Scientist: The target is a YopX protein domain-containing protein from unclassified Caudoviricetes, possibly just one domain of it: MIFKDINNQEIKDGDIVKITDCKWNDYDVYEIKYRNDDFWVMAHGEIVDLLLNFSNKNRYDIEVLND

The starting binder is an antibody Fv: VH: QVQLVQSGAEVKKPGSSVKVSCKASGGTLKYSNVSWVRQAPGQGLEWMGWIDTTNGKTNYAQKFQGRVIITADESSNTAYMELNSLKSEDTAVYYCAKDTITVGGRDYYSLGNIPAIWGQGTMVTVSS VL: DIVLTQTPLSLPVSLGDQASISCRSSQSVVNSKGISLFHWYLQKPGQSPKLLIYKASNRFSGVPDRFSGSGSGTDFTLKISRVEAEDLGVYFCSQYDDSQTFTFGAGTKLELK

Where do they meet?

Colleague: Mainly along the target strand from Asn25 to Glu31, the loop just before it, and neighboring Lys18 and Glu63. Antibody residues carry H: for heavy or L: for light, numbered sequentially along each chain; target residues have no prefix. All structures and binding effects here are computational predictions, with no experimental measurements behind them.

Scientist: What happens with serine in place of H:Thr54, which rests against Glu63 from CDR-H2?

Colleague: That variant is favored by the calculation and becomes the working design. Serine hydrogen-bonds to Lys18 and Glu63. Losing the methyl group probably lets the hydroxyl turn toward these charged partners.

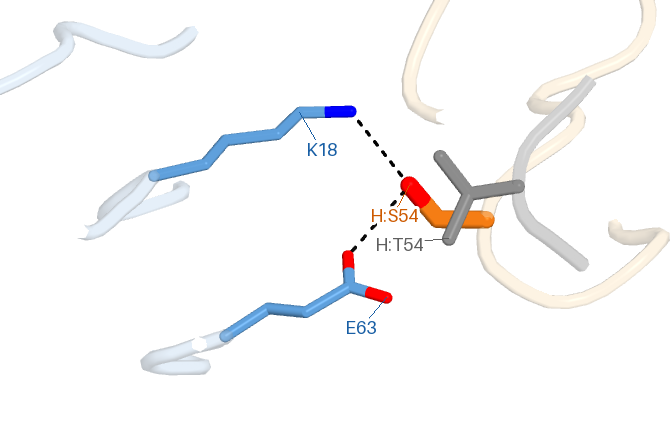
Serine in place of H:Thr54 near Lys18 and Glu63, with the old side chain gray, the new one orange and target residues blue. Each close-up shows one of several predicted models, with close polar atoms joined by dashes; the text goes by what most predictions agree on, which may be fewer bonds.

Scientist: Nearby, H:Asp52 forms a salt bridge with Lys18. What about glycine in its place?

Colleague: It is predicted to bind more tightly, so the swap stays. Glycine makes no steady contact, H:Ser54 loses its bond to Lys18, and H:Asn33 leaves Tyr27. In CDR-H3, however, H:Ser110 and the backbone of H:Gly112 now hydrogen-bond to Tyr27. Removing the aspartate may let that loop settle better, outweighing the salt bridge.

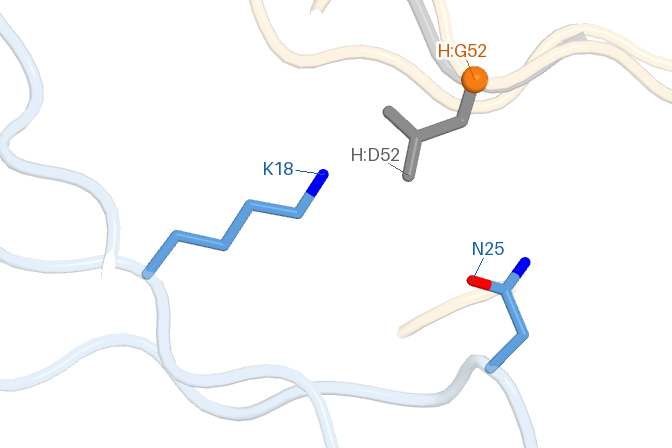
Glycine in place of H:Asp52, with Lys18 and Asn25.

Scientist: In CDR-L3, L:Asp98 lies against Trp24. How does phenylalanine fare there?

Colleague: It comes out behind in the prediction. The ring meets Trp24 too, but L:Gln100 loses its contacts with Trp24 and the Lys23 backbone, and H:Ser54 its bond to Glu63. Gains elsewhere, including a salt bridge from H:Lys57 to Asp61, don't compensate. The bulky ring may displace its neighbors.

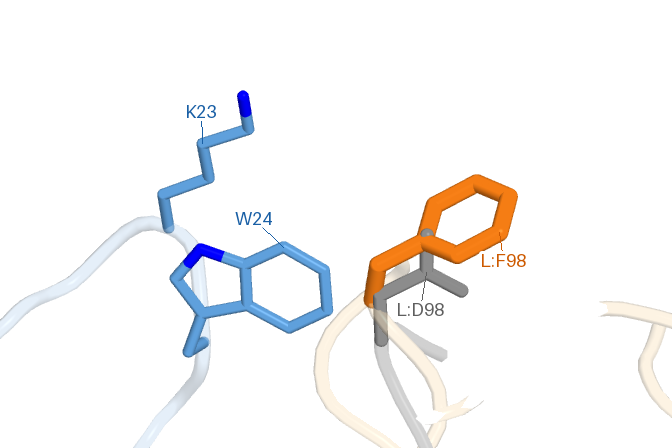
Phenylalanine in place of L:Asp98, with Lys23 and Trp24.

Scientist: H:Tyr31 in CDR-H1 touches Glu63 and Leu65, hydrogen-bonds to the Asn66 backbone, and bonds to Lys18 through its own backbone. What does leucine do in its place?

Colleague: The calculation strongly disfavors it and finds no reliable binding arrangement. Leucine is hydrophobic but has neither the flat ring nor the hydroxyl, and this patch likely needs tyrosine's combination of surface and polar reach.

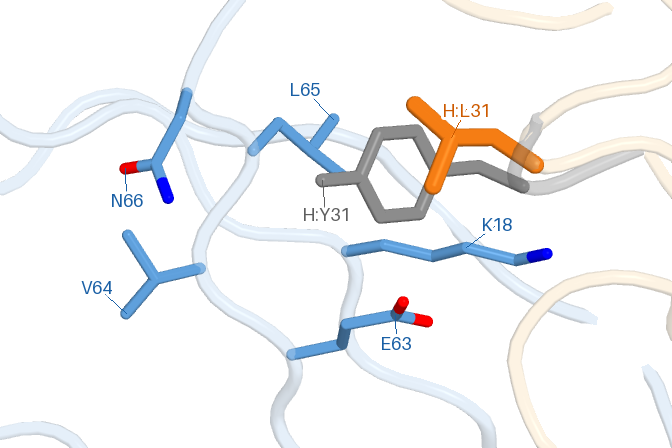
Leucine in place of H:Tyr31, with Lys18, Glu63, Leu65 and Asn66.

Scientist: And phenylalanine in place of L:Asn31, which sits against Trp24 in CDR-L1?

Colleague: Weaker binding is predicted. Phenylalanine still touches Trp24 and nothing else shifts, so the contacts don't explain the decline.

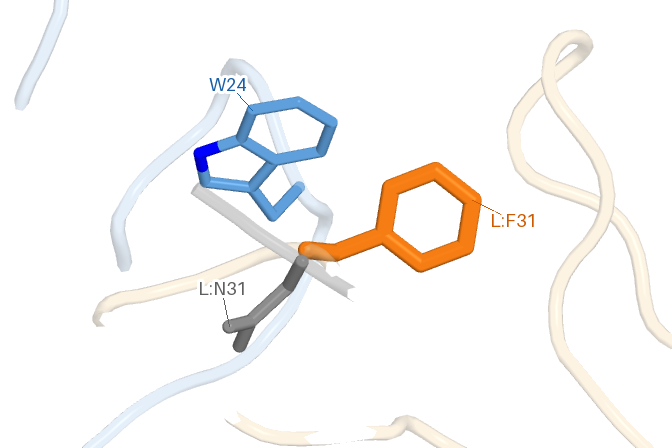
Phenylalanine in place of L:Asn31, beside Trp24.

Scientist: H:Gly104 in CDR-H3 only grazes Asp67. Suppose it becomes isoleucine?

Colleague: That is computed to be unfavorable. Isoleucine finds no lasting partner. H:Arg106 gains contacts with Gly14 and Glu31, but H:Ile101 leaves Val29 and L:Gln100 leaves Trp24. A branched residue may restrict a loop shape that glycine allows.

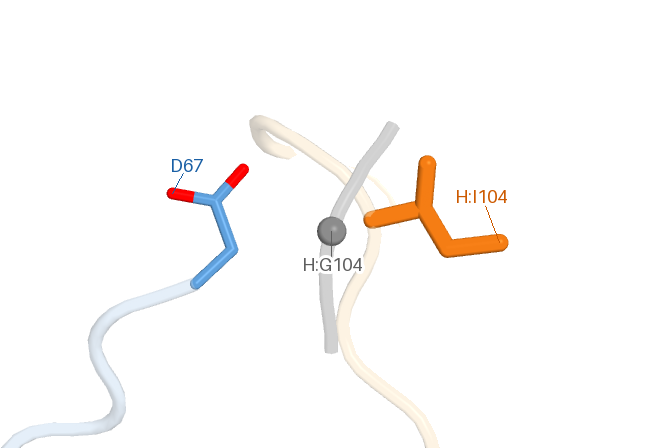
Isoleucine in place of H:Gly104, near Asp67.

Scientist: Back beside Trp24, what about glutamine in place of L:Asn31?

Colleague: The variant is predicted to bind more weakly. Glutamine hardly reaches Trp24, and L:Leu37 loses touch with it. H:Ser110 shifts from the Tyr27 side chain toward its backbone and Asp28, while H:Tyr109 meets His44. Both replacements at L:31 are larger than asparagine, which suggests a compact residue fits best.

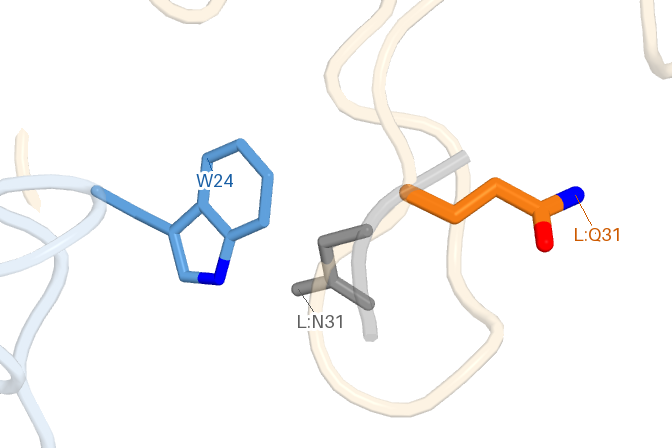
Glutamine in place of L:Asn31, beside Trp24.

Scientist: What if lysine takes the place of L:Asp98 against Trp24, reversing the charge?

Colleague: The prediction is essentially unchanged, and aspartate stays. Lysine keeps the Trp24 contact, though it brings a positive charge close to Lys23. Charge seems to matter little here.

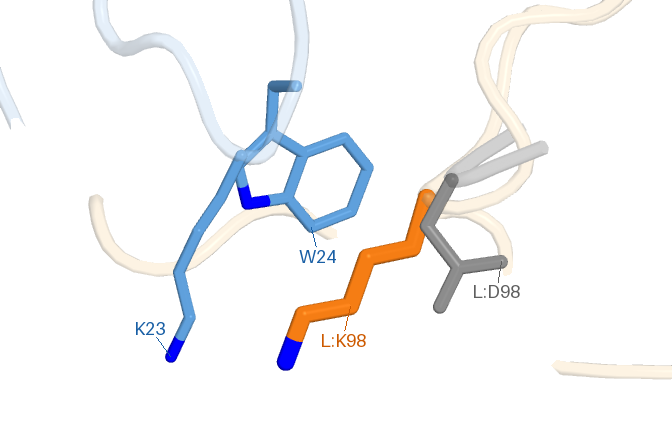
Lysine in place of L:Asp98, with Lys23 and Trp24.

Scientist: H:Gly112 hydrogen-bonds to Tyr27 through its backbone. What happens with arginine there?

Colleague: It falls far behind in the prediction, with no dependable placement on the target. The backbone runs close to the target here, so there is probably no room for a long side chain.

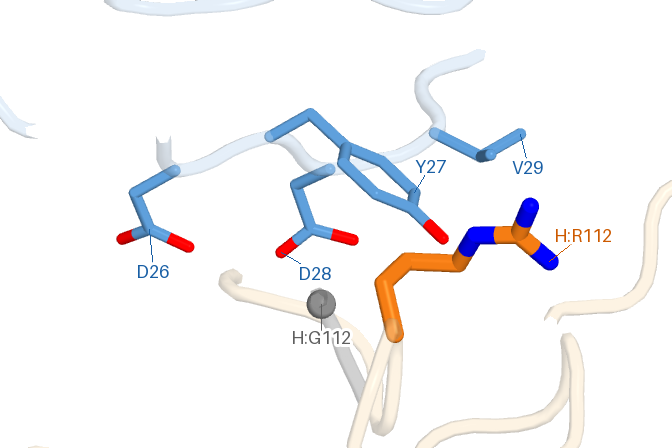
Arginine in place of H:Gly112, with Asp26, Tyr27, Asp28 and Val29.

Scientist: Its neighbor H:Asn113 bonds to the Asn25 backbone and lies against Asp26, bonding to it through its own backbone. How about arginine in its place?

Colleague: Much weaker binding is predicted. Arginine keeps those hydrogen bonds and touches Tyr27, and L:Tyr96 and L:Gln100 gain contacts with Asn25. But H:Trp50 leaves Asn25, H:Ser110 loses its bond to Tyr27, and L:Tyr96 its bond to the Trp24 backbone. Crowding is plausible, though these exchanges don't fully account for so large a drop.

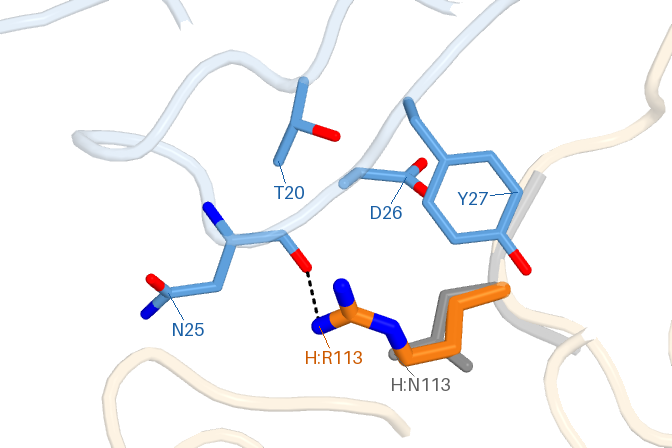
Arginine in place of H:Asn113, with Asn25, Asp26 and Tyr27.

Scientist: L:Asp97 in CDR-L3 just brushes Trp24. What does valine do there?

Colleague: It comes out ahead in the prediction and joins the working design. Valine sits against Trp24, and a small hydrophobic group likely suits the indole ring better than a carboxylate. Elsewhere, H:Asn33 bonds to Lys18, while H:Asn55 touches Ile6 and takes over the Glu63 bond from H:Ser54. H:Ile101 leaves Val29 and L:Tyr96 loses its bond to Trp24, so the effect may not be purely local.

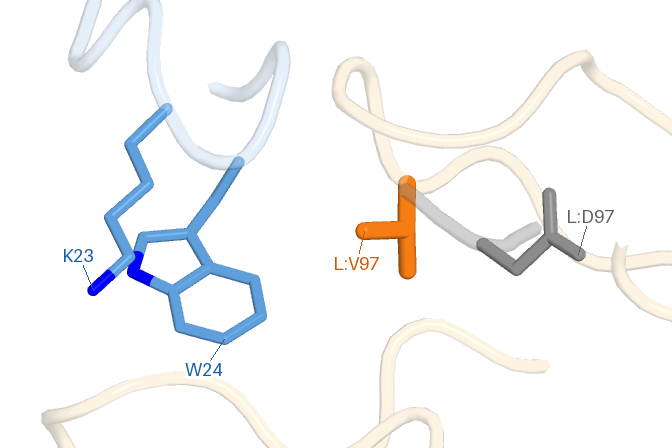
Valine in place of L:Asp97, with Lys23 and Trp24.

Scientist: H:Asp99 in CDR-H3 touches Tyr27 and hydrogen-bonds to it. What about leucine?

Colleague: That is computed to be highly unfavorable, and no convincing complex emerges. Leucine is similar in size but its side chain cannot accept a hydrogen bond, suggesting that Tyr27 needs a polar partner here.

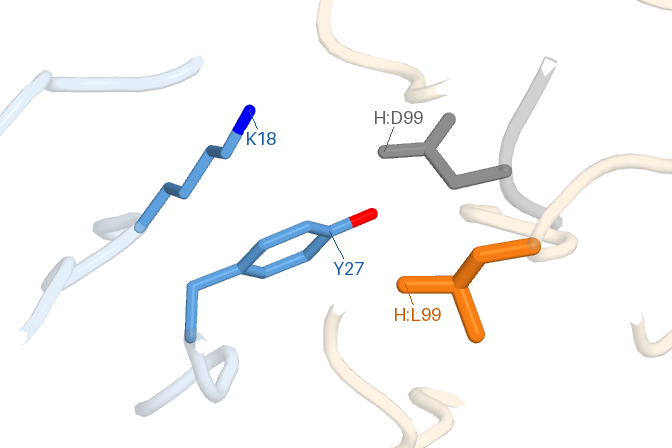
Leucine in place of H:Asp99, with Lys18 and Tyr27.

Scientist: L:Asp98 now makes only glancing contact with Asn25. What happens with glycine in its place?

Colleague: The calculation rates the two about equally, so the swap is not kept. Glycine's backbone bonds to Asn25, and that of H:Gly105 to Asp67, without a net gain. The aspartate side chain appears dispensable, even though phenylalanine is a poor substitute.

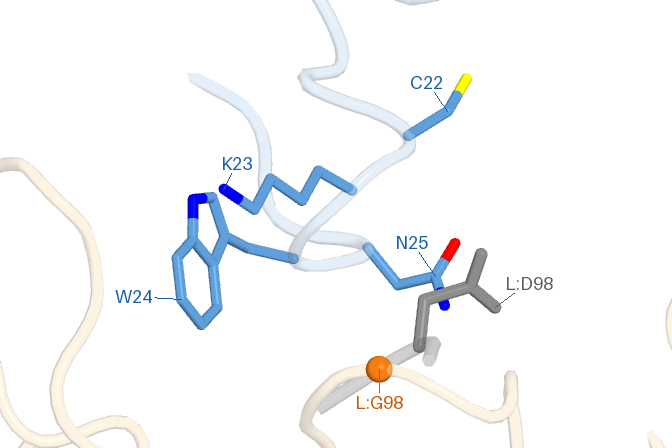
Glycine in place of L:Asp98, with Cys22, Lys23, Trp24 and Asn25.

Scientist: And tyrosine in place of H:Ser110, which touches and hydrogen-bonds to Tyr27?

Colleague: Tighter binding is predicted, and this becomes the working design. The new tyrosine spreads across Tyr27, Asp28 and Val29, hydrogen-bonding to Asp28 and the Val29 backbone. H:Val103 also reaches Leu65. A broad ring with a polar tip seems well matched to this partly hydrophobic, partly charged strand.

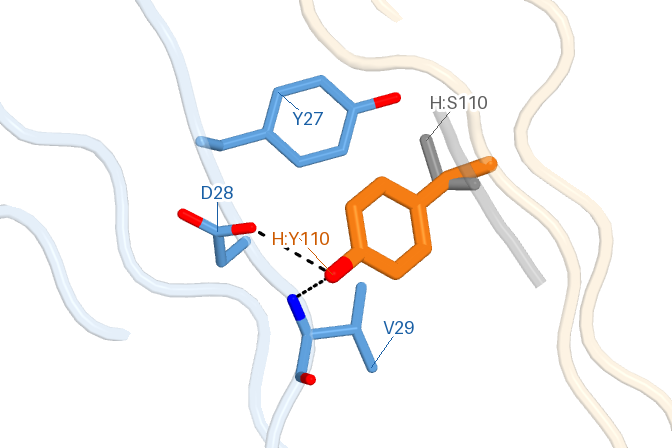
Tyrosine in place of H:Ser110, with Tyr27, Asp28 and Val29.

Scientist: With H:Tyr110 spanning that stretch, how does asparagine compare in its place?

Colleague: It is disfavored by the calculation. Asparagine touches Tyr27 and Val29 but loses Asp28 and the bond to the Val29 backbone, and H:Val103 leaves Leu65. New contacts from H:Tyr31 to Asn66 and H:Ile101 to Lys18 don't make up for that. Like serine, asparagine is probably too short to cover the strand.

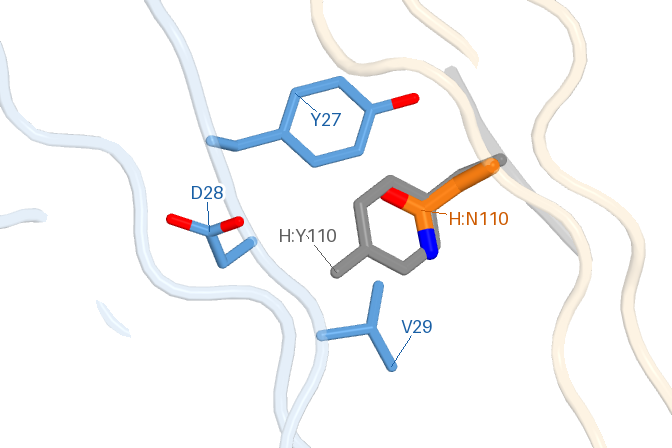
Asparagine in place of H:Tyr110, with Tyr27, Asp28 and Val29.

Scientist: L:Val30 in CDR-L1 scarcely meets Trp24. What about methionine?

Colleague: Predicted binding stays about level, and valine remains. Methionine is just as marginal to Trp24, so its extra length apparently finds nothing to hold.

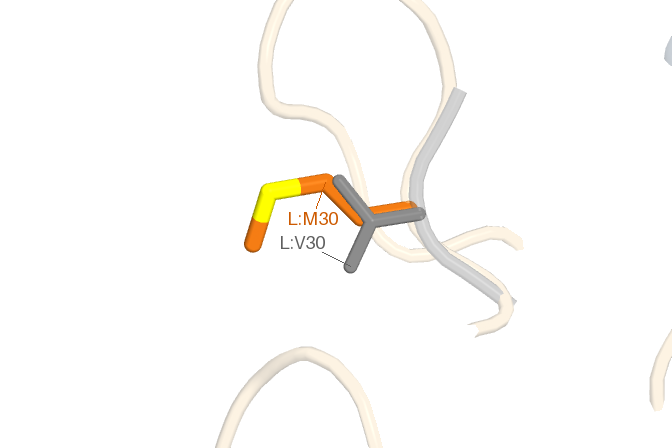
Methionine in place of L:Val30, with no target residue close enough to draw.

Scientist: H:Ser54 now only skims Asn7 and Glu63. What does glutamate do in its place?

Colleague: It comes out behind in the prediction. Glutamate lies against Glu63, while H:Tyr31 loses that contact and L:Tyr96 leaves Asn25. Like charges may repel, and with threonine also trailing serine, this position seems to prefer something small.

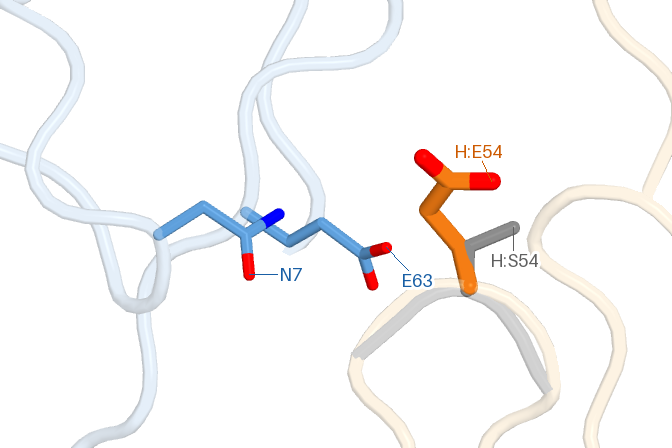
Glutamate in place of H:Ser54, with Asn7 and Glu63.

Scientist: Which design is best overall?

Colleague: The one with glycine in place of H:Asp52, serine in place of H:Thr54, tyrosine in place of H:Ser110 and valine in place of L:Asp97. It is predicted to bind much more tightly than the start, with a confidently modelled interface.

Its sequence is: VH: QVQLVQSGAEVKKPGSSVKVSCKASGGTLKYSNVSWVRQAPGQGLEWMGWIGTSNGKTNYAQKFQGRVIITADESSNTAYMELNSLKSEDTAVYYCAKDTITVGGRDYYYLGNIPAIWGQGTMVTVSS VL: DIVLTQTPLSLPVSLGDQASISCRSSQSVVNSKGISLFHWYLQKPGQSPKLLIYKASNRFSGVPDRFSGSGSGTDFTLKISRVEAEDLGVYFCSQYVDSQTFTFGAGTKLELK

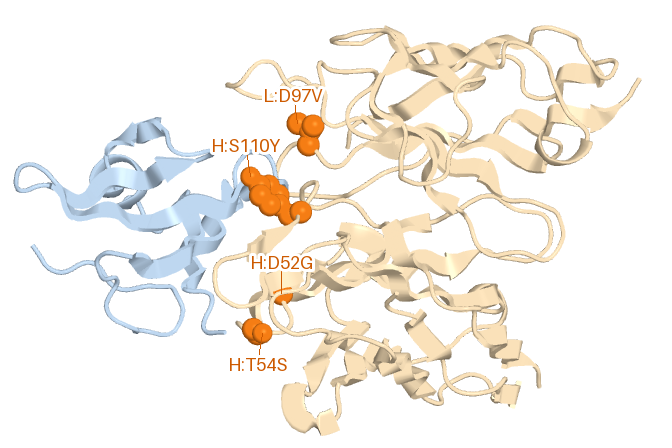
The whole final complex, with the target pale blue, the binder pale orange and side chains that differ from the start as orange spheres.

Scientist: So what does this target want from a binder?

Colleague: The predictions favor a close fit of CDR-H3 along Asn25 to Val29: aspartate at H:99 to hydrogen-bond with Tyr27, tyrosine at H:110 to cover the strand, and compact glycine and asparagine at H:112 and H:113. On one flank, they favor tyrosine at H:31 over Glu63, Leu65 and Asn66, with small, uncharged residues at H:52 and H:54. On the other, Trp24 is best met by modest side chains, valine at L:97 and asparagine at L:31. Modelled salt bridges to Asp26, Asp28, Glu31 and Asp61 surround this core, though no swap tests them.

The predictions argue against arginine at H:112 or H:113, leucine at H:31 or H:99, isoleucine at H:104, a negative charge at H:54 beside Glu63, and phenylalanine at L:31 or L:98. L:30 and L:98 tolerate some changes but show no predicted gain from them.